A binder for this site on a bacterial nucleotidyl transferase of the AbiEii/AbiGii toxin family had to accommodate two kinds of chemistry side by side. Greasy target residues such as Phe21, Pro160, Trp164 and Leu167 lay near the positive charges of Arg11, Lys16 and Arg171, so covering the former meant finding suitable neighbours for the latter. All structures and effects on binding described here are a model's predictions, presumably reasonable guesses, and none was measured.

Target sequence: MRGSLFPPERRILTPKARSAFELSVECRTLAEPELYAGKFCAALDRQHPRDLFDVLLFFRQEILDDTLRKAFIVYLICNDRPLVELLNPGLIDTRPVFETEFRDMAFVAVTCEELEEARKTLIARIAQDLTLAERQFLLSVKEGKPQWDLLGLEGVQNLPAVQWKLLNIGRMAPAKHRQAVQKLRDYLGV

The starting design, a 63-residue minibinder, met the target mainly with its second and third helices: SYIEQYKEIYEEAEKEAKERGVSQSKIDAAKGTYEVFVEELGDDSSEEEVEDFKELVDFTINQ

A model of the two together, with the target as the first chain:
């Protein structure tokens, strides 16, 4: 019997299973050169200067098109974090990590302010570009009853990372679930 | 082997699901989980991954 003092209500994958789920999402989403979907999700999650530098370079050279946006939505619904915490994250002060770990490692001169501006641009552009259908889809996922027709991608429900997220949503205590749904609804404006 | 365990667990779940009239959509999702565990982990698994697999398949079929 596994000894757990206070087992969490949220189920946590083993490291091996997490890696397998991540690879399956990557295989599903990697048919196109828009591999930035995973990078955007990572940048919003940990907000590290290295991630934000990739975001900065992206916006200098590329366009956030419909294909990339939909791939990003797939990464969102496969992530362990609540959707609203990725879409509208609390901003982490990046300067300490920038000064100690990143400034001297960059091949191109970049300021901490530019990285933080790239973060704001990413957050704002996603909020601006999400369609009504995509906003309704994201809410339906958080409600635990995803409306797959609203996403318009085939087979996403077959991803184990998606099913694992739905499992954890279904395990939420009802009061917490209602609060989480309302928080996402307020953000999305639906 | 762990691959054999995944197969046995999935096939029993699929059989029971079909007998109960569970939608093909849910069965297809459970098959997707089975394929990922076999293809990406296979015999490089442990009892913990088997337990995760069981729980996820059960959730997927019964949601």
């Amino acid at each position: 019997m596994r000894g757990s003092l206070f087992p969490p209500e949220r189920r946590i994958l083993t490291p091996k299973a997490r890696s397998a789920f991540e690879l399956s999402v990557e295989c599903r989403t990697l048919a196109e050169p828009e591999l930035y979907a995973g990078k955007f999700c990572a940048a919003l999650d940990r907000q590290h200067p290295r991630d934000l530098f990739d975001v900065l370079l992206f916006f200098r050279q590329e366009i956030l098109d419909d294909t990339l946006r939909k791939a990003f939505i797939v990464y969102l619904i496969c992530n362990d974090r609540p959707l609203v915490e990725l879409l509208n994250p609390g901003l982490i002060d990046t300067r300490p990590v920038f000064e100690t770990e990143f400034r001297d490692m960059a091949f191109v001169a970049v300021t901490c302010e530019e990285l933080e501006e790239a973060r704001k641009t990413l957050i704002a552009r996603i909020a601006q570009d999400l369609t009504l259908a995509e906003r309704q889809f994201l809410l339906s996922v958080k409600e635990g009853k995803p409306q797959w027709d609203l996403l318009g991608l085939e087979g996403v429900q077959n991803l184990p990372a998606v099913q694992w997220k739905l499992l954890n949503i279904g395990r939420m205590a009802p009061a917490k679930h209602r609060q989480a749904v309302q928080k996402l609804r307020d953000y999305l404006g639906v | 082997s762990y691959i054999e365990q995944y197969k046995e667990i999935y096939e029993e779940a699929e059989k029971e699901a079909k007998e109960r009239g569970v939608s093909q959509s849910k069965i297809d999702a459970a098959k997707g989980t089975y394929e990922v565990f076999v293809e990406e982990l296979g015999d490089d698994s442990s009892e913990e991954e088997v337990e995760d697999f069981k729980e996820l398949v059960d959730f997927t079929i019964n949601q």

The first variant combined Phe37Ala, Glu55Tyr, Phe59Tyr and Gln63Glu. The binder's Phe37 had rested on target Phe21, Glu55 had formed salt bridges with Arg11 and Arg171, Phe59 had covered Leu166 and Leu167, and Gln63 had hydrogen-bonded to Gln163. The modelled interaction became much weaker, with no reliable placement of the binder. Lost packing and lost charge pairing were both plausible causes.

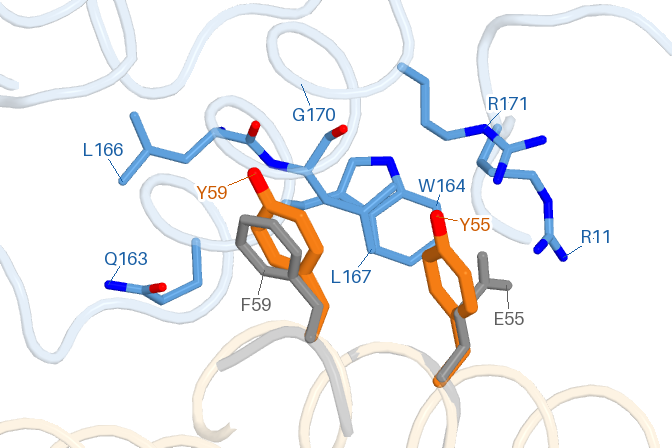
Phe59Tyr and Glu55Tyr are overlaid on the earlier pose near Arg11, Leu166, Leu167 and Arg171, with old side chains gray, new ones orange and target residues blue. Only one of the repeated predictions is pictured each time, with dashes for its possible hydrogen bonds; the discussion ignores those that don't recur across predictions.

Glu40Lys reversed a charge in the starting design's second helix, where the glutamate had leaned against target Ala20 and Leu23. It came out behind in the prediction. Lysine kept the contact with Ala20 but not Leu23, which may have accounted for the loss.

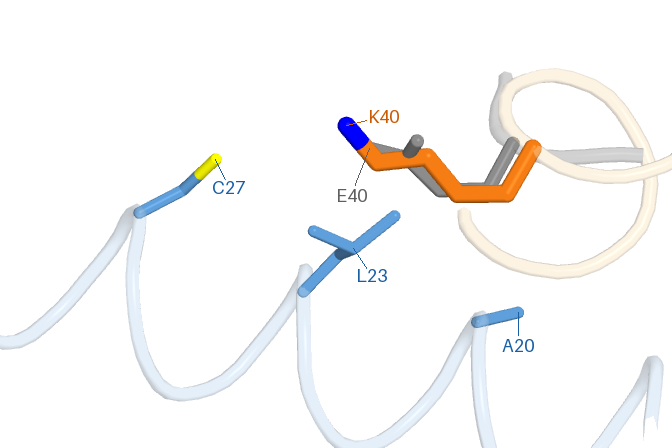
Glu40Lys is shown beside target Ala20 and Leu23.

Next came Gly32Asn, Val36Ile, Phe37Met and Glu49Asp. Gly32 had only grazed target Asn158, Val36 had touched Ala20, Ser24 and Pro160, Phe37 had lain against Phe21, and Glu49 had hydrogen-bonded to Thr14 while contacting Lys16. The result was a predicted gain, and all four edits were carried forward.

Asn32 made a hydrogen bond to the backbone of target Asn158, which glycine had no side chain to offer. Ile36 stayed on Ala20 and Pro160, Met37 on Phe21, and Asp49 kept the bond to Thr14. Nearby, the binder's Ala29 reached Asn158, Leu41 traded Ala20 for Ala17, Glu40 left Leu23, and Asp52 lost its bond to the Thr14 backbone. The new hydrogen bond was an attractive explanation, but no edit could be credited individually.

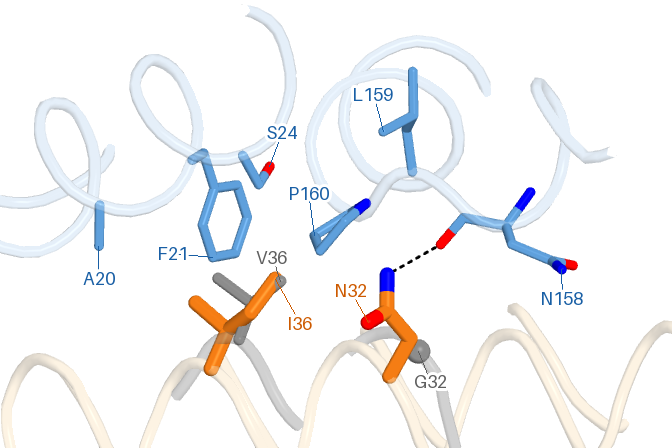
Val36Ile and Gly32Asn are shown with target Ala20, Asn158 and Pro160.

Glu40Lys was then tried on this new background, in which the glutamate touched only target Ala20. The modelled interaction got stronger, and the five-edit design became the best design so far. Lysine also rested on Ala20, so the contacts did not explain the gain. Possibly the edit cost less once there was no Leu23 contact to lose. The same substitution had given opposite predictions in different surroundings.

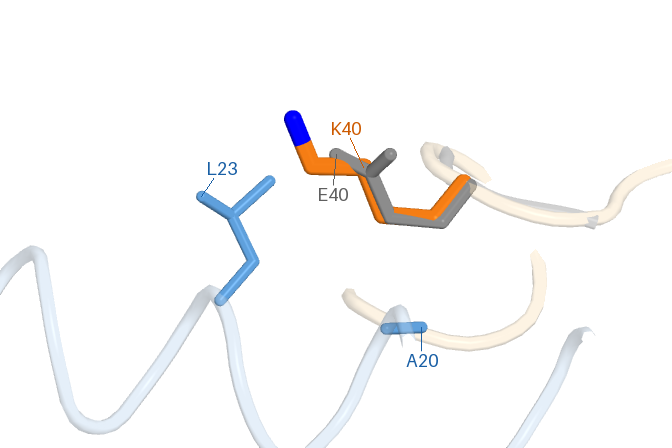
Glu40Lys is shown in the edited background with target Ala20 and Leu23.

Glu48Trp, Glu55Lys, Thr60Ser and Gln63Lys altered the third helix and the tail. Glu48 had touched target Thr14, Glu55 had paired with the arginines, and Thr60 and Gln63 had both hydrogen-bonded to Gln163. A large predicted loss followed, and the binder's position became uncertain. A lysine facing Arg11 and Arg171 would be expected to turn attraction into repulsion, though the other edits could also have contributed.

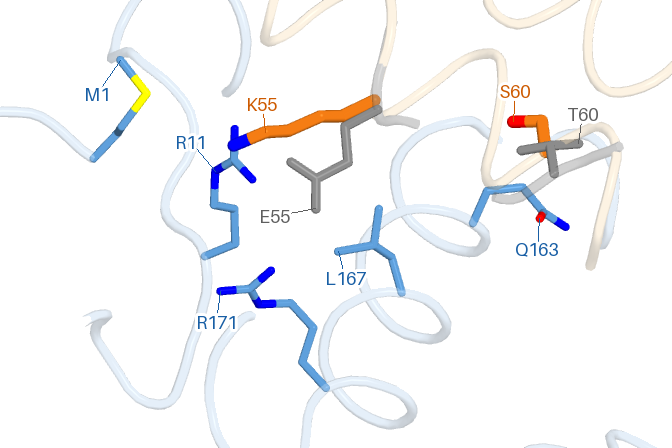
Glu55Lys and Thr60Ser are superimposed on the earlier pose near target Arg11, Gln163 and Arg171.

Another variant brought together Ile36Glu, Glu51Ile, Leu56Ile and Gln63Leu. Ile36 had covered target Ala20 and Pro160, Glu51 had no lasting partner, Leu56 had nestled among Phe21, Gln163 and Trp164, and Gln63 had bonded to Gln163. It fell far behind the best design so far in the prediction, without a trustworthy pose. A carboxylate on a nonpolar patch may have been costly, as may isoleucine's branching close to the backbone, which gives it a different shape from leucine.

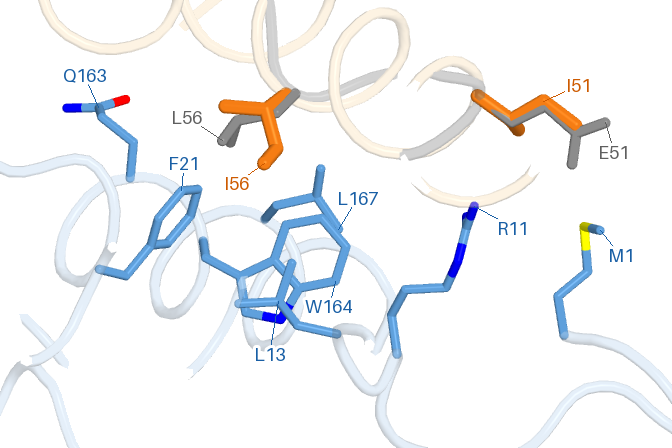
Leu56Ile and Glu51Ile are overlaid on the earlier pose with target Arg11, Phe21 and Trp164.

Phe59Trp, on its own, enlarged the ring that lay across target Leu166 and Leu167. It was predicted to be severely damaging. Tryptophan kept both leucines and reached Gln163, and the binder's Leu56 picked up Leu167. However, Thr60 lost its hydrogen bond and packing with Gln163, and Glu55 came away from Leu167. The larger ring seemed to make its new contact at its neighbours' expense.

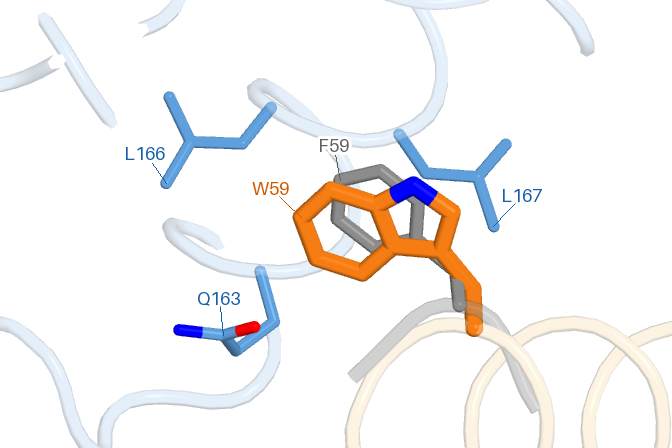
Phe59Trp is shown against target Gln163, Leu166 and Leu167.

Leu41Lys, Asp44Glu, Ser46His and Leu56Tyr were tested together. Leu41 had lain against target Lys16 and Ala17, Asp44 had held Lys16 by a salt bridge and a backbone hydrogen bond, Ser46 had skimmed Thr14, and Leu56 had sat beside Phe21 and Trp164. The modelled interaction weakened sharply, leaving no dependable arrangement. Lys41 may have repelled target Lys16, and tyrosine may have been too bulky for the leucine's space.

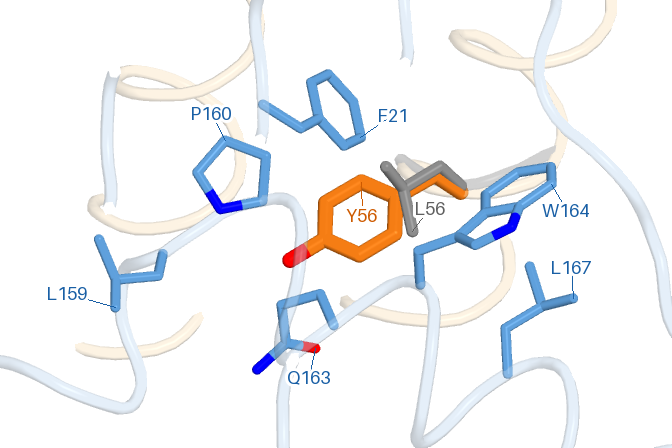
Leu56Tyr is placed on the earlier pose among target Phe21, Gln163 and Trp164.

In the following variant the edits were Thr33Gly, Met37Asn, Glu51Asp and Leu56Ala. Thr33 had contacted target Pro160, Met37 and Leu56 had shared Phe21, and Glu51 had made no consistent contact. The predicted loss was large, and no convincing complex emerged. Smaller or more polar side chains probably left the target's hydrophobic patch poorly covered, and glycine may also have loosened the helix.

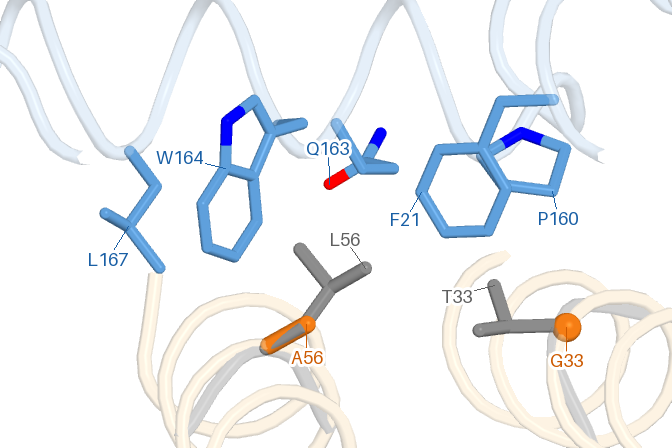
Leu56Ala and Thr33Gly are overlaid on the earlier pose near target Phe21, Pro160 and Trp164.

Ser1Gly and Ser46Thr, at positions with little or no target contact, were joined by Glu55Phe and Thr60Val. Glu55 had bridged to target Arg11 and Arg171 and touched Leu167, while Thr60 had bonded to Gln163. This set came out far behind in the prediction and could not be placed with confidence. Valine resembles threonine but lacks its hydroxyl, and phenylalanine has no charge, so either could have broken a polar link.

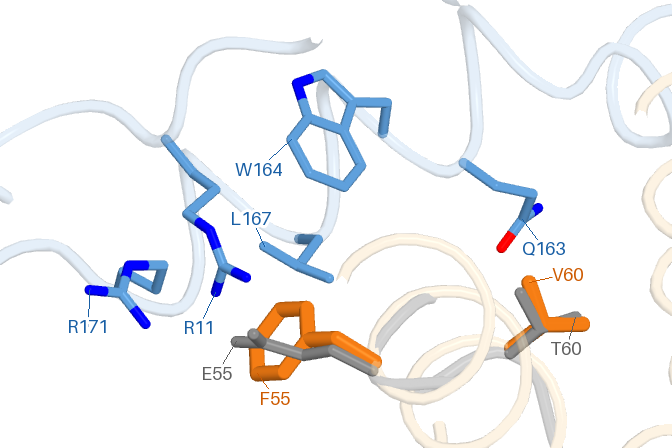
Glu55Phe and Thr60Val are superimposed on the earlier pose with target Arg11, Gln163 and Arg171.

Glu55Phe was then made alone, replacing the carboxylate that had paired with target Arg11 and Arg171. The modelled interaction again became far weaker, with no settled pose. This edit was therefore sufficient for a large predicted loss. Whatever a ring might gain on Leu167 apparently could not replace the salt bridges, a reading consistent with the earlier tyrosine and lysine variants.

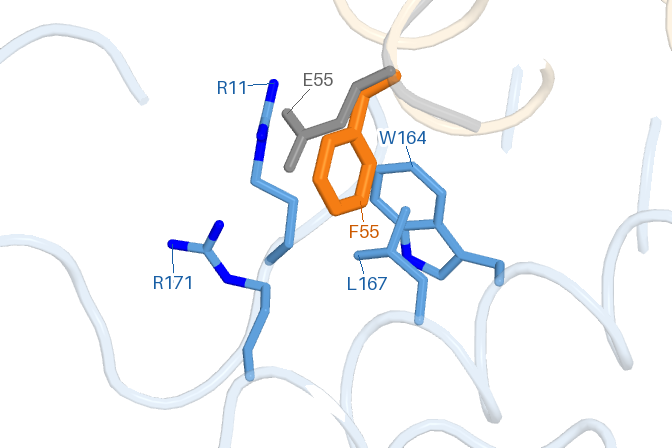
Glu55Phe is overlaid on the earlier pose near target Arg11, Leu167 and Arg171.

Asp28Glu, Asp49Thr, Glu55Phe and Leu56Ile made up the next variant. Asp28 had brushed target Asn158, Asp49 had bonded to Thr14, Glu55 had engaged the arginines, and Leu56 had contacted Phe21, Gln163 and Trp164. The combination was predicted to be very damaging, and its docking was unresolved. Since Glu55Phe could do that alone, little could be learned about the other edits.

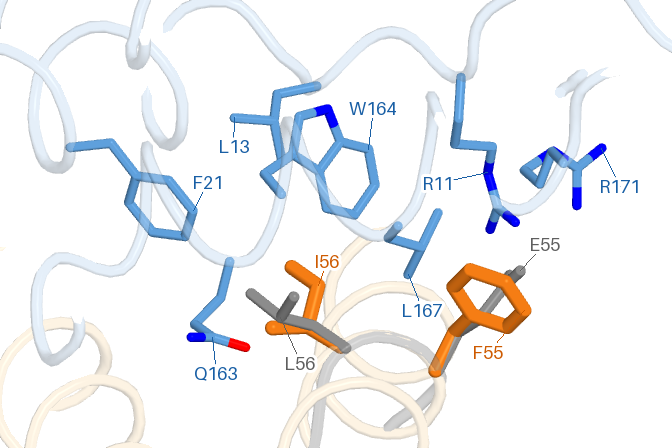
Leu56Ile and Glu55Phe are placed on the earlier pose with target Arg11, Phe21, Trp164 and Arg171.

Asp44Asn, Glu48Lys, Phe59Leu and Gln63Met changed both ends of the interface. The original residues had met target Lys16, Thr14, the Leu166 and Leu167 pair, and Gln163, respectively. A steep predicted loss resulted, with no credible pose. Asparagine could not form the salt bridge, leucine offered less surface, and methionine is a poor hydrogen-bonding partner, so several causes were possible.

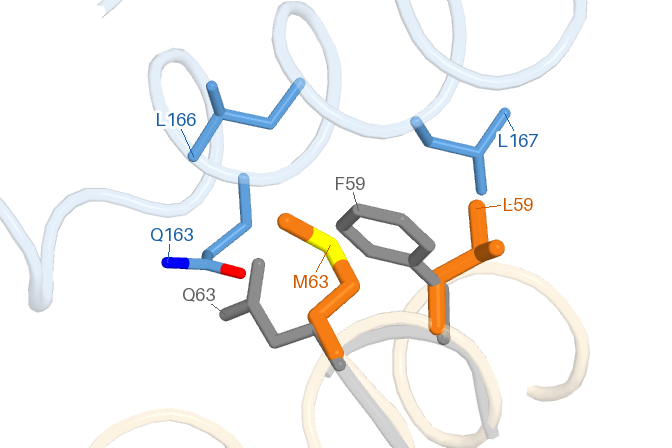
Phe59Leu and Gln63Met are overlaid on the earlier pose beside target Gln163, Leu166 and Leu167.

Ile36Thr, Met37Glu, Lys40Glu and Glu51Met mostly concerned the second helix. Ile36 had covered target Ala20 and Pro160, Met37 had touched Phe21 and Lys40 Ala20, while Glu51 had no regular partner. The modelled interaction got much weaker. The binder shifted: Thr36 only skimmed Pro160, Glu40 grazed Arg10, Glu37 and Met51 found no stable contact, and Thr33 left Pro160. Making this face more polar probably undermined its fit against the nonpolar patch.

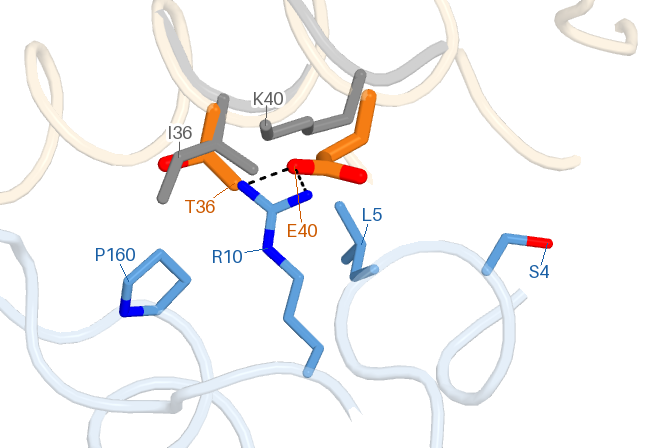
Ile36Thr and Lys40Glu are shown with the old binder laid onto the new pose, near target Arg10 and Pro160.

Asp44Trp changed the loop residue that had held target Lys16 through both its charge and a backbone hydrogen bond. It finished far behind in the prediction. The backbone bond survived, but the salt bridge disappeared, and the binder's Thr33 lost contact with Pro160. This suggested that the charge mattered, although the ring's bulk may also have disturbed the fit.

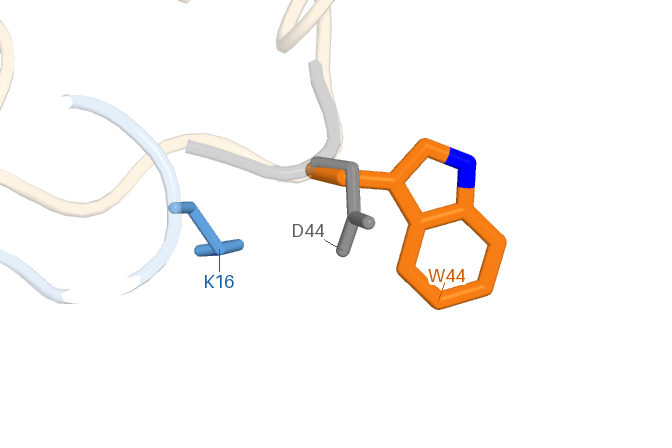
Asp44Trp is shown beside target Lys16.

Asp28Asn, Ile36Val, Glu48Lys and Leu56Phe were also combined. Asp28 had lightly touched target Asn158, Ile36 had rested on Ala20 and Pro160, Glu48 on Thr14, and Leu56 on Phe21, Gln163 and Trp164. The prediction showed a large loss and no well-defined binding mode. Phenylalanine may have crowded the leucine's pocket, and removing acidic groups may have reduced attraction to this basic site.

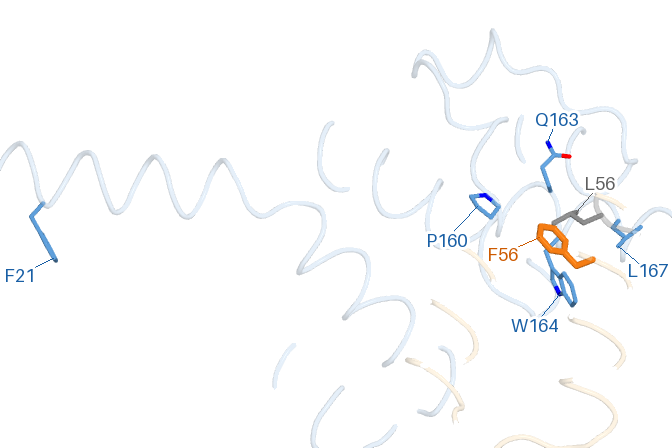
Leu56Phe is shown among target Phe21, Gln163 and Trp164.

The best design overall carried Gly32Asn, Val36Ile, Phe37Met, Glu40Lys and Glu49Asp. It came out far ahead of the starting design in the prediction, with a confidently modelled interface.

Final sequence: SYIEQYKEIYEEAEKEAKERGVSQSKIDAAKNTYEIMVEKLGDDSSEEDVEDFKELVDFTINQ

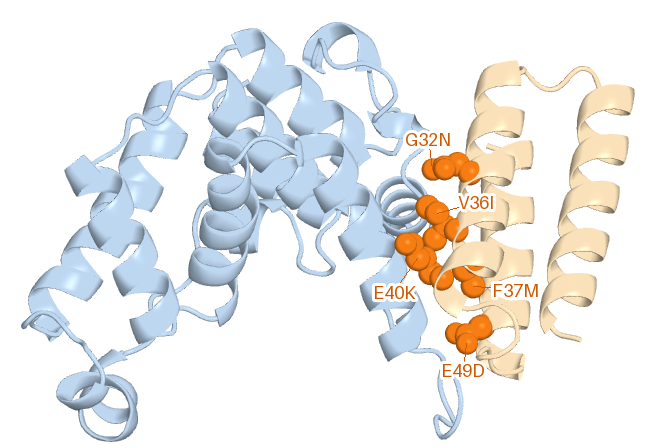
The final complex is shown with the target pale blue, the binder pale orange and the side chains that differ from the start as orange spheres.

For this target, the predictions favored a closely fitted nonpolar centre bordered by acidic and hydrogen-bonding groups. The clearest evidence came from single edits, which supported the binder's Glu55 opposite target Arg11 and Arg171, Asp44 opposite Lys16, and phenylalanine rather than tryptophan at position 59, over Leu166 and Leu167. Lysine at position 40 was favored only alongside the other retained edits.

Evidence from combined edits was less direct. It favored medium-sized hydrophobic side chains in the centre: Ile36 on target Ala20 and Pro160, Met37 on Phe21, and Leu56 between Phe21 and Trp164. Every variant that replaced Leu56 was predicted to be much weaker, though none changed it alone. Around the edge, the preferred design offered hydrogen bonds from Ser25 to target Gln157, Asn32 to the Asn158 backbone, Asp49 to Thr14, and Thr60 and Gln63 to Gln163, with Asp52 also pairing with Arg11. The predictions argued against removing the acids that faced the target's positive charges, putting polar groups on its greasy patch, and adding bulk where the existing side chain already fitted.